Designing a nanobody against an Agromyces WXG100 protein

The target is a WXG100 family type VII secretion target from Agromyces.

Target sequence: MQDAPPPAVPLALAGRTVTPELVDAARRHLVMLRALHEEVRLTVPTLCPPGTGAWRSAAADRYVERLDHLRDRLIGALGCLADASAALDERIRRMQAQLDAQHAAGGTGR

Starting nanobody, numbered sequentially along the chain: EVQLQASGGGLVQAGGSLRLSCAASGRTFSLLQAAWFRQAPGKEREFVTAITGSGGSTSYTDSVKGRFTISRDNAKNTVYLEMNSLKPEDTAVYYCATGLWPAPGIEVKPSDVDYWGQGTQVTVSS

Modelled complex:
């Protein structure tokens, strides 16, 4: 499914004209971003366990510090994915509205 | 760990306005998405609005679009809900929430929430 060929029209070239193929490609990309987000979100507890249990030492303390830093970086990555997904979703809505307007102006059936 | 405290509720006449605040503690608040939920008596807690960690994107349930505005000030670790043109059906306990949900264009479900605040009562009289 992710092996589908890219659209024939480059995204940069489509700044004035929107095609159904371009919208479909953008929607597939949004699905992929959401899937990645959920995969990372669900793995955070397994990658960053809550502590060391009965292990108590200076080494255990440093390990916990490293886990906290990793967790914060993963939370930051999830924030970036949410922002990217939200921006793409908004762009897709604009593209779809433009496509609908093009079809209404041309008198074609949708 | 994040702790949330909602405030600003009260009694207001229909057509009036209120501003709710949700103060947060914790070092990662600015990285978390935030949302407001509400629960009317005898009903399930429902989604009202959400905002991304950066504040760059928002979403609203249909019944509040154009009347409610969510915003955040990450320097103050606070999320706001500006409620205008209030109606009696807006009467509810309002809860703030944060989490890591993948929510662009999708309303947040209560099960997606990682941290809940205490509620604040909003009552709109007719």
């Amino acid at each position: 499914m992710q092996d589908a060929p890219p659209p024939a029209v480059p995204l940069a070239l489509a700044g004035r004209t929107v095609t159904p193929e371009l919208v479909d490609a953008a929607r597939r990309h949004l699905v992929m971003l959401r899937a990645l987000h959920e995969e990372v979100r669900l793995t955070v507890p397994t990658l960053c366990p809550p502590g060391t249990g009965a292990w108590r030492s200076a080494a255990a303390d440093r390990y916990v510090e490293r886990l906290d830093h990793l967790r914060d970086r993963l939370i930051g990555a999830l924030g970036c994915l949410a922002d990217a997904s939200a921006a793409l979703d908004e762009r897709i809505r604009r593209m779809q509205a433009q496509l609908d307007a093009q079809h209404a102006a041309g008198g074609t059936g949708r | 760990e994040v702790q949330l405290q909602a405030s600003g509720g009260g009694l207001v006449q229909a057509g009036g306005s209120l501003r709710l605040s949700c103060a947060a503690s914790g070092r990662t608040f600015s990285l978390l998405q935030a949302a407001w939920f509400r629960q009317a008596p005898g009903k399930e807690r429902e989604f009202v609005t959400a905002i991304t960690g950066s504040g760059g994107s928002t979403s609203y349930t249909d019944s509040v679009k154009g009347r409610f505005t969510i915003s955040r000030d990450n320097a103050k670790n606070t999320v706001y809900l500006e409620m205008n043109s209030l109606k009696p059906e807006d009467t509810a306990v309002y809860y703030c929430a944060t989490g890591l949900w993948p929510a662009p264009g999708i309303e947040v479900k209560p099960s997606d929430v990682d941290y809940w605040g205490q509620g604040t009562q909003v009552t709109v009289s007719s």

All structures and outcomes here come from computer prediction, and none was measured in an experiment.

1. The first mutant carried Leu100→Trp in the nanobody's CDR3. The leucine had packed against target Arg41, Ile75 and Leu78, and its backbone hydrogen-bonded to His37. Predicted affinity decreased sharply. The model could not place the mutant reliably, perhaps because the indole was too bulky for this spot.

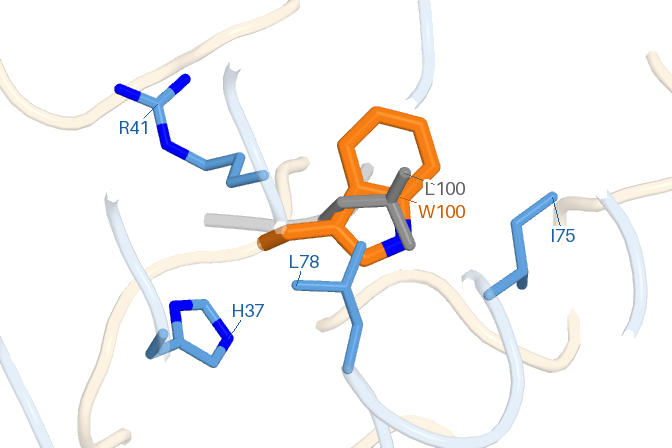
Leu100→Trp beside target His37, Arg41, Ile75 and Leu78, with the old side chain gray, the new one orange and target residues blue. Throughout, dashed lines are the polar contacts of just the one model drawn; some don't hold up in repeat predictions, and the text doesn't count them.

2. Pro104→Leu replaced a CDR3 residue that only grazed target Ser85, Ala86 and Asp89. This mutant came out behind in the prediction. Its pose was uncertain. Proline restricts the backbone, so it may have mattered more for loop shape than for contact.

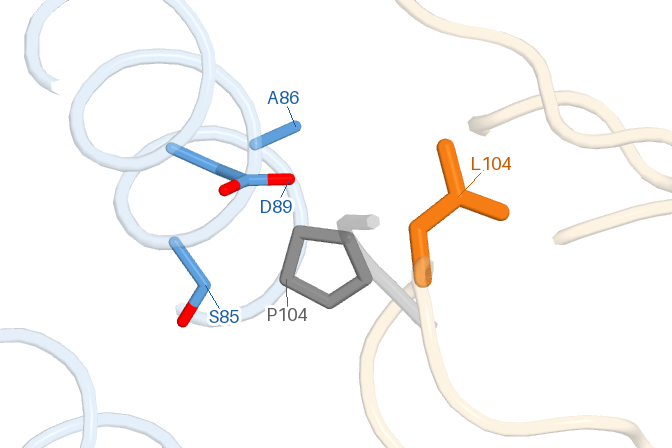
Pro104→Leu with target Ser85, Ala86 and Asp89.

3. Next door, Gly105→His added a side chain where there had been no stable contact with the target. The result was a poorer predicted binder. No dependable pose emerged, but the loop may have needed a backbone turn that glycine makes easily.

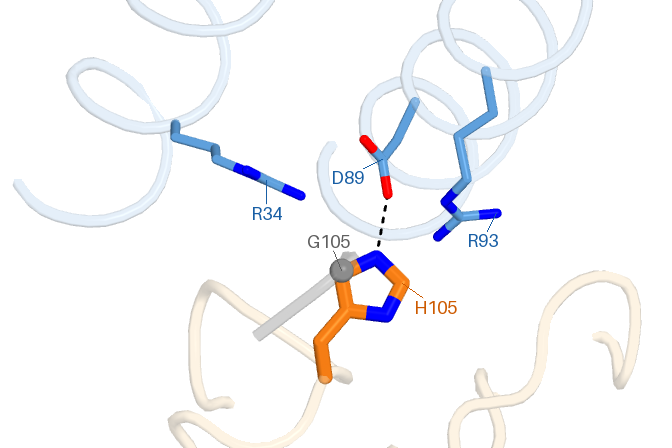
Gly105→His with target Arg34, Asp89 and Arg93.

4. Three swaps came together: Thr28→Leu in CDR1, and Leu100→Tyr and Tyr115→Ser in CDR3. Thr28 had rested on target Asp72, Leu100 had lain against Arg41, Ile75 and Leu78, and Tyr115 had made no lasting contact. The mutant fell far behind in the prediction. Its placement was unreliable, and the loss could not be assigned to any one swap.

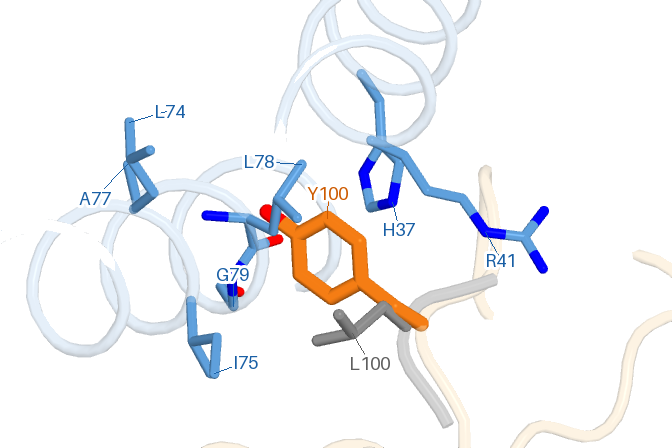
Leu100→Tyr overlaid on the earlier pose, with target residues including His37, Arg41, Ile75 and Leu78.

5. Pro104→Lys put a positive charge at the position that brushed target Ser85, Ala86 and Asp89. Predicted affinity dropped steeply. The model settled on no clear pose. Any attraction to Asp89 apparently failed to make up for losing the ring.

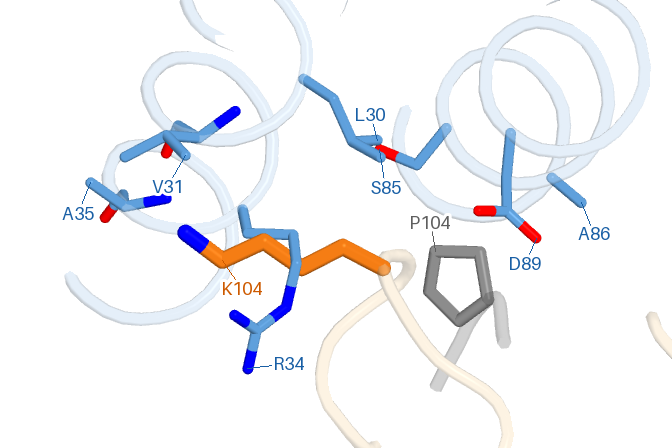
Pro104→Lys overlaid on the earlier pose, with target residues including Arg34, Ser85, Ala86 and Asp89.

6. This mutant combined Ser54→Ile in CDR2 with Pro102→Arg and Asp114→Ser in CDR3. Ser54 had hydrogen-bonded to target Asp83, Pro102 had packed against His37, and Asp114 had just reached Arg41. It was a poorer predicted binder. The pose was unresolved. Losing a hydroxyl and shifting charge toward positive near target arginines were both plausible costs, but neither was tested alone.

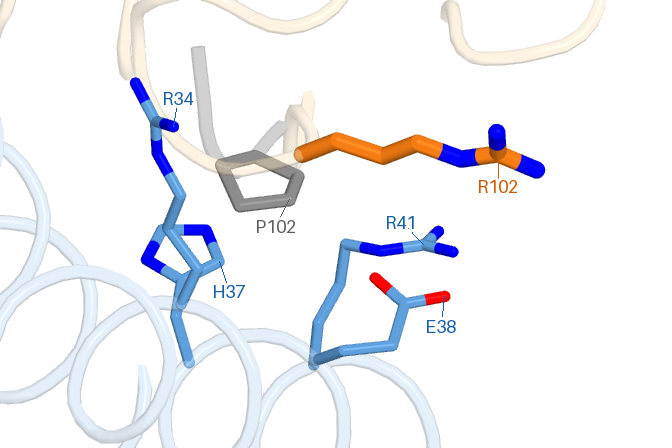
Pro102→Arg with target Arg34, His37, Glu38 and Arg41.

7. Arg27→Ala shortened a CDR1 side chain that had formed a salt bridge with target Asp72. In the prediction, the mutant came out far behind. It could not be positioned with confidence, suggesting that the charge pair helped anchor the starting design.

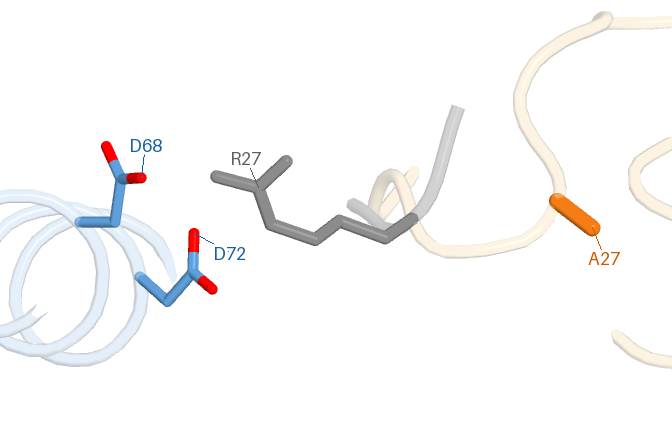
Arg27→Ala overlaid on the earlier pose, with target Asp68 and Asp72.

8. Gly105→Lys revisited the CDR3 glycine, which had no regular target partner. A much poorer predicted binder resulted. There was no trustworthy pose to inspect, but both histidine and lysine had now lost to glycine, consistent with a loop that accepted side chains poorly here.

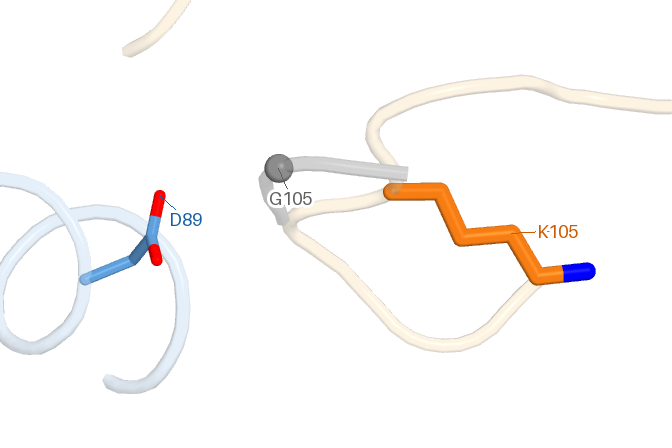
Gly105→Lys overlaid on the earlier pose, with target Asp89.

9. Gly53→Pro changed a CDR2 residue that had made no consistent target contact. Predicted affinity increased, and this mutant replaced the starting design as the incumbent, the best so far. The proline packed against target Gly79 and Ala82. These small residues leave a shallow patch on the helix, which the ring probably filled while stiffening the loop.

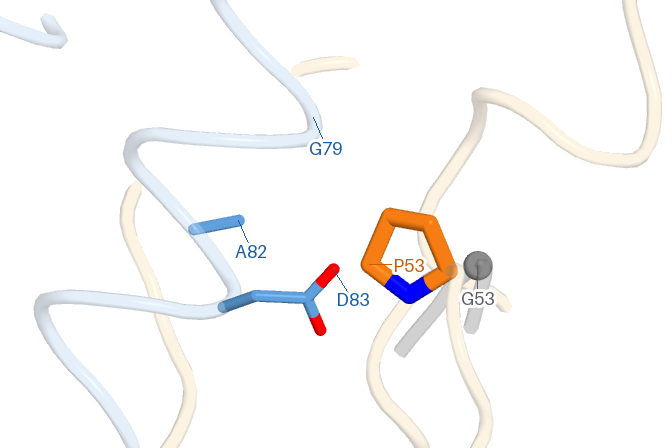
Gly53→Pro with target Gly79, Ala82 and Asp83.

10. Pro104→Arg was made in the new incumbent, where the proline lay against target Ala86. The mutant came out well behind in the prediction, by a large margin. Its pose was indeterminate. Leucine, lysine and arginine had all done worse here, pointing to a need for proline's compactness or rigidity.

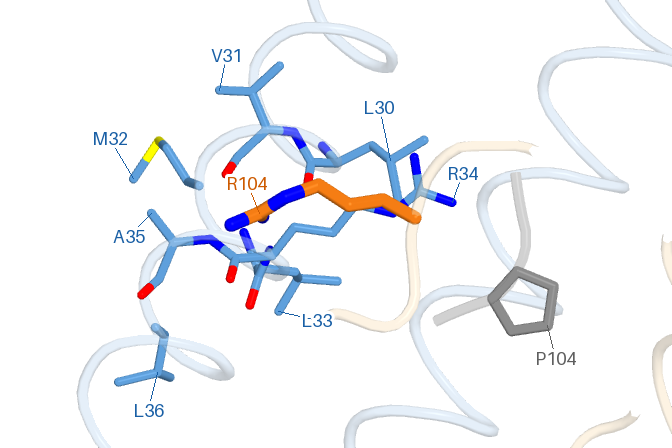
Pro104→Arg overlaid on the earlier pose, with target residues including Leu30, Val31 and Arg34.

11. Pro53→Ala removed the CDR2 ring that sat on target Gly79 and Ala82. Predicted affinity decreased greatly. No convincing pose was found. A methyl group presumably supplied neither the same packing surface nor the same backbone restraint.

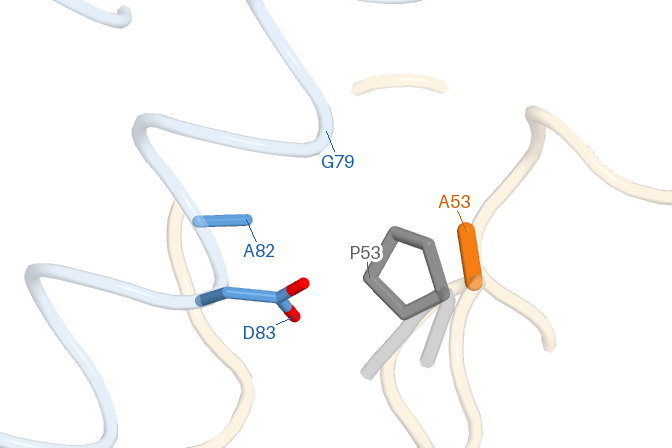
Pro53→Ala with target Gly79, Ala82 and Asp83.

12. Leu100→Tyr was now tested alone. The leucine had touched target Arg41, Ile75 and Leu78, with a backbone hydrogen bond to His37. This was a poorer predicted binder than the incumbent. Tyrosine kept all of these contacts except the one with Ile75. Taken with the tryptophan result, this suggested that a branched aliphatic side chain fitted better than a large aromatic one.

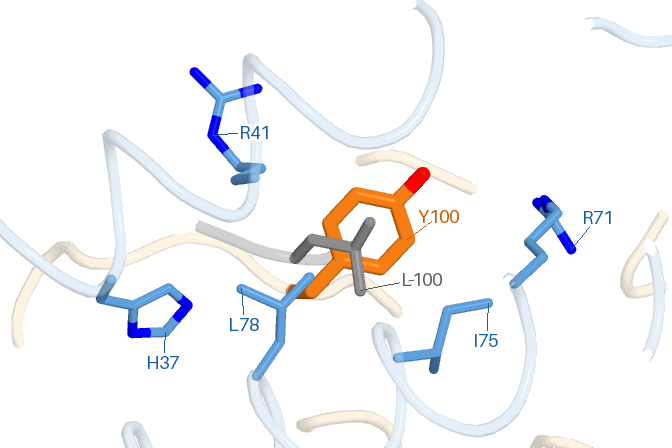
Leu100→Tyr with target His37, Arg41, Arg71, Ile75 and Leu78.

13. Thr58→Trp enlarged a CDR2 residue that had only skimmed target Glu90. The mutant came out ahead in the prediction and became the incumbent. The tryptophan itself made no persistent target contact. Elsewhere, nanobody Thr52 gained packing against target Ala82, and Pro53 and Ser54 against Asp83. Nanobody Leu100 lost its bond to His37 and its packing with Arg41 and Ile75. The benefit was probably indirect, through a shift that seated CDR2 more closely.

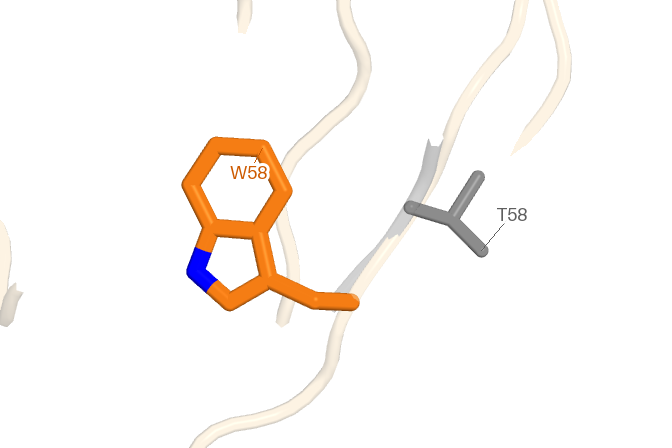
Thr58→Trp, with the old binder overlaid on the new pose and no target residue near enough to draw.

14. Ala103→Asp introduced a negative charge into CDR3. The alanine had packed against target Arg34 and His37 and made a backbone hydrogen bond to His37. Predicted affinity decreased. The aspartate formed a salt bridge with Arg34 and touched Ala82, Ser85 and Ala86, but lay near the like charge of target Asp89. Nanobody Leu100 regained its His37 and Arg41 contacts, while Arg27 approached target Arg71 and the packing newly gained by CDR2 disappeared. Repulsion and lost packing likely outweighed the salt bridge.

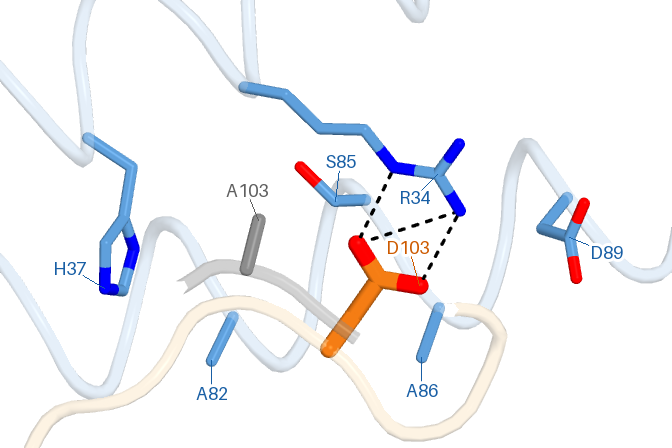
Ala103→Asp with target Arg34, His37, Ala82, Ser85, Ala86 and Asp89.

15. Leu31→Lys, Ser54→Asn and Trp101→Thr changed one residue in each CDR. Leu31 had packed against target Ile75 and Gly76. Ser54 had rested on Asp83, hydrogen-bonding through both side chain and backbone, and the backbone of Trp101 had bonded to His37. The mutant was a better predicted binder and took over as the incumbent. Lys31 kept only Gly76, Asn54 kept the packing and backbone bond with Asp83, and Thr101 kept the His37 bond. Nanobody Leu100 gained target Pro45, while Arg27 lost its salt bridge to Asp72. These contacts did not clearly explain the gain, and no single swap could be credited.

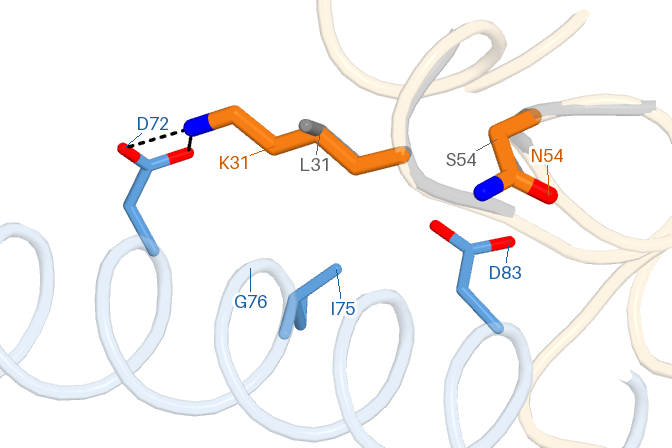
Leu31→Lys and Ser54→Asn with target Asp72, Ile75, Gly76 and Asp83.

16. Pro53→Phe replaced the proline, which now packed against target Gly79 and Asp83. The prediction put this mutant far behind. Phenylalanine touched only Gly79. Nanobody Lys31 lost target Gly76, Thr52 lost its packing against Asp83, and Asn54 traded its backbone bond to Asp83 for a side-chain one. New contacts from nanobody Leu32 to Ile75 and Leu100 to Arg41 did not compensate. As with glycine and alanine, the loop probably lacked proline's particular shape.

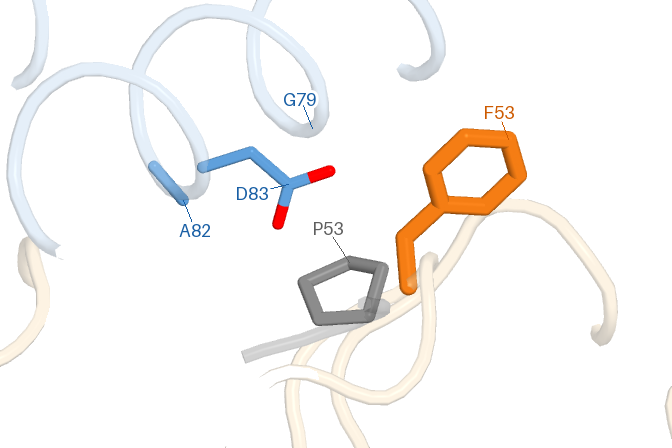
Pro53→Phe with target Gly79, Ala82 and Asp83.

17. Asn54→Gln lengthened a CDR2 residue that packed against target Asp83 and bonded to it through the backbone. Predicted affinity was essentially unchanged, and the incumbent stayed. Glutamine kept both contacts, as might be expected when the hydrogen bond does not depend on side-chain length.

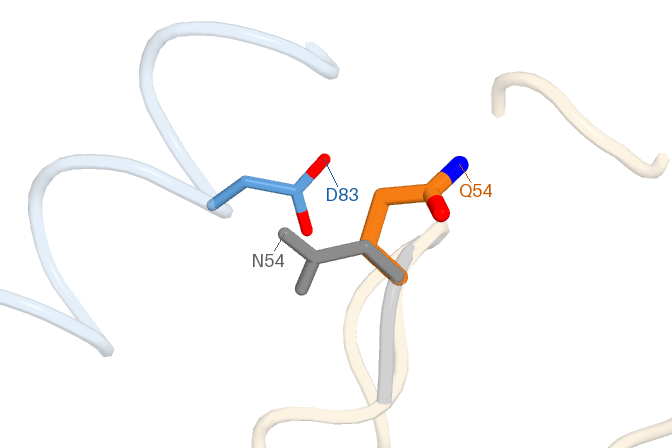
Asn54→Gln with target Asp83.

The best design was mutant 15, carrying Leu31→Lys, Gly53→Pro, Ser54→Asn, Thr58→Trp and Trp101→Thr. It was a far better predicted binder than the starting nanobody, and its interface was modelled with confidence.

Final sequence: EVQLQASGGGLVQAGGSLRLSCAASGRTFSKLQAAWFRQAPGKEREFVTAITPNGGSWSYTDSVKGRFTISRDNAKNTVYLEMNSLKPEDTAVYYCATGLTPAPGIEVKPSDVDYWGQGTQVTVSS

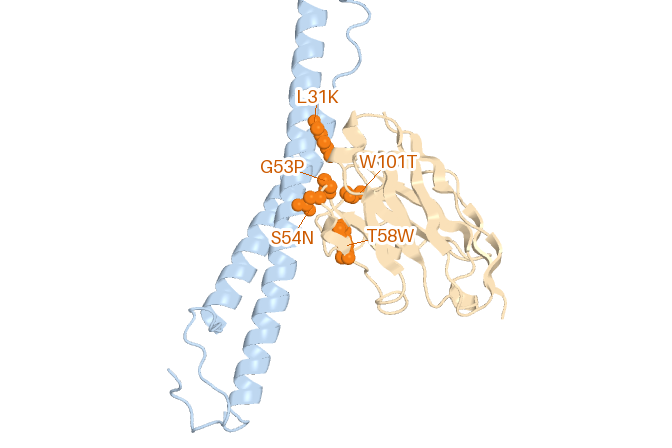
The final complex, with the target pale blue, the nanobody pale orange and side chains that differ from the start as orange spheres.

The predictions favored a nanobody that gripped two helical stretches of the target. Along target Gly79, Ala82 and Asp83, they favored a close-fitting CDR2, with Thr52 hydrogen-bonding to Asp83, proline at 53, and either asparagine or glutamine at 54. Tryptophan at 58 appeared to help indirectly. In CDR1, Thr28, Lys31 and Gln33 covered target Ile75, Gly76 and Ala82, respectively. Arg27 mattered in the starting design, although its salt bridge was absent from the final one.

In CDR3, the predictions favored leucine at 100, finally packed against target Val44, Pro45 and Leu78, followed by compact residues: Thr101, Pro102, Ala103, Pro104 and Gly105. This loop's hydrogen bonds to target Arg34, His37 and Arg41 ran through the backbone, so its shape seemed to count for more than added charge. The swaps to avoid, on these predictions, were large aromatics at 100, aspartate at 103, long side chains at 104 or 105, and loss of the proline at 53.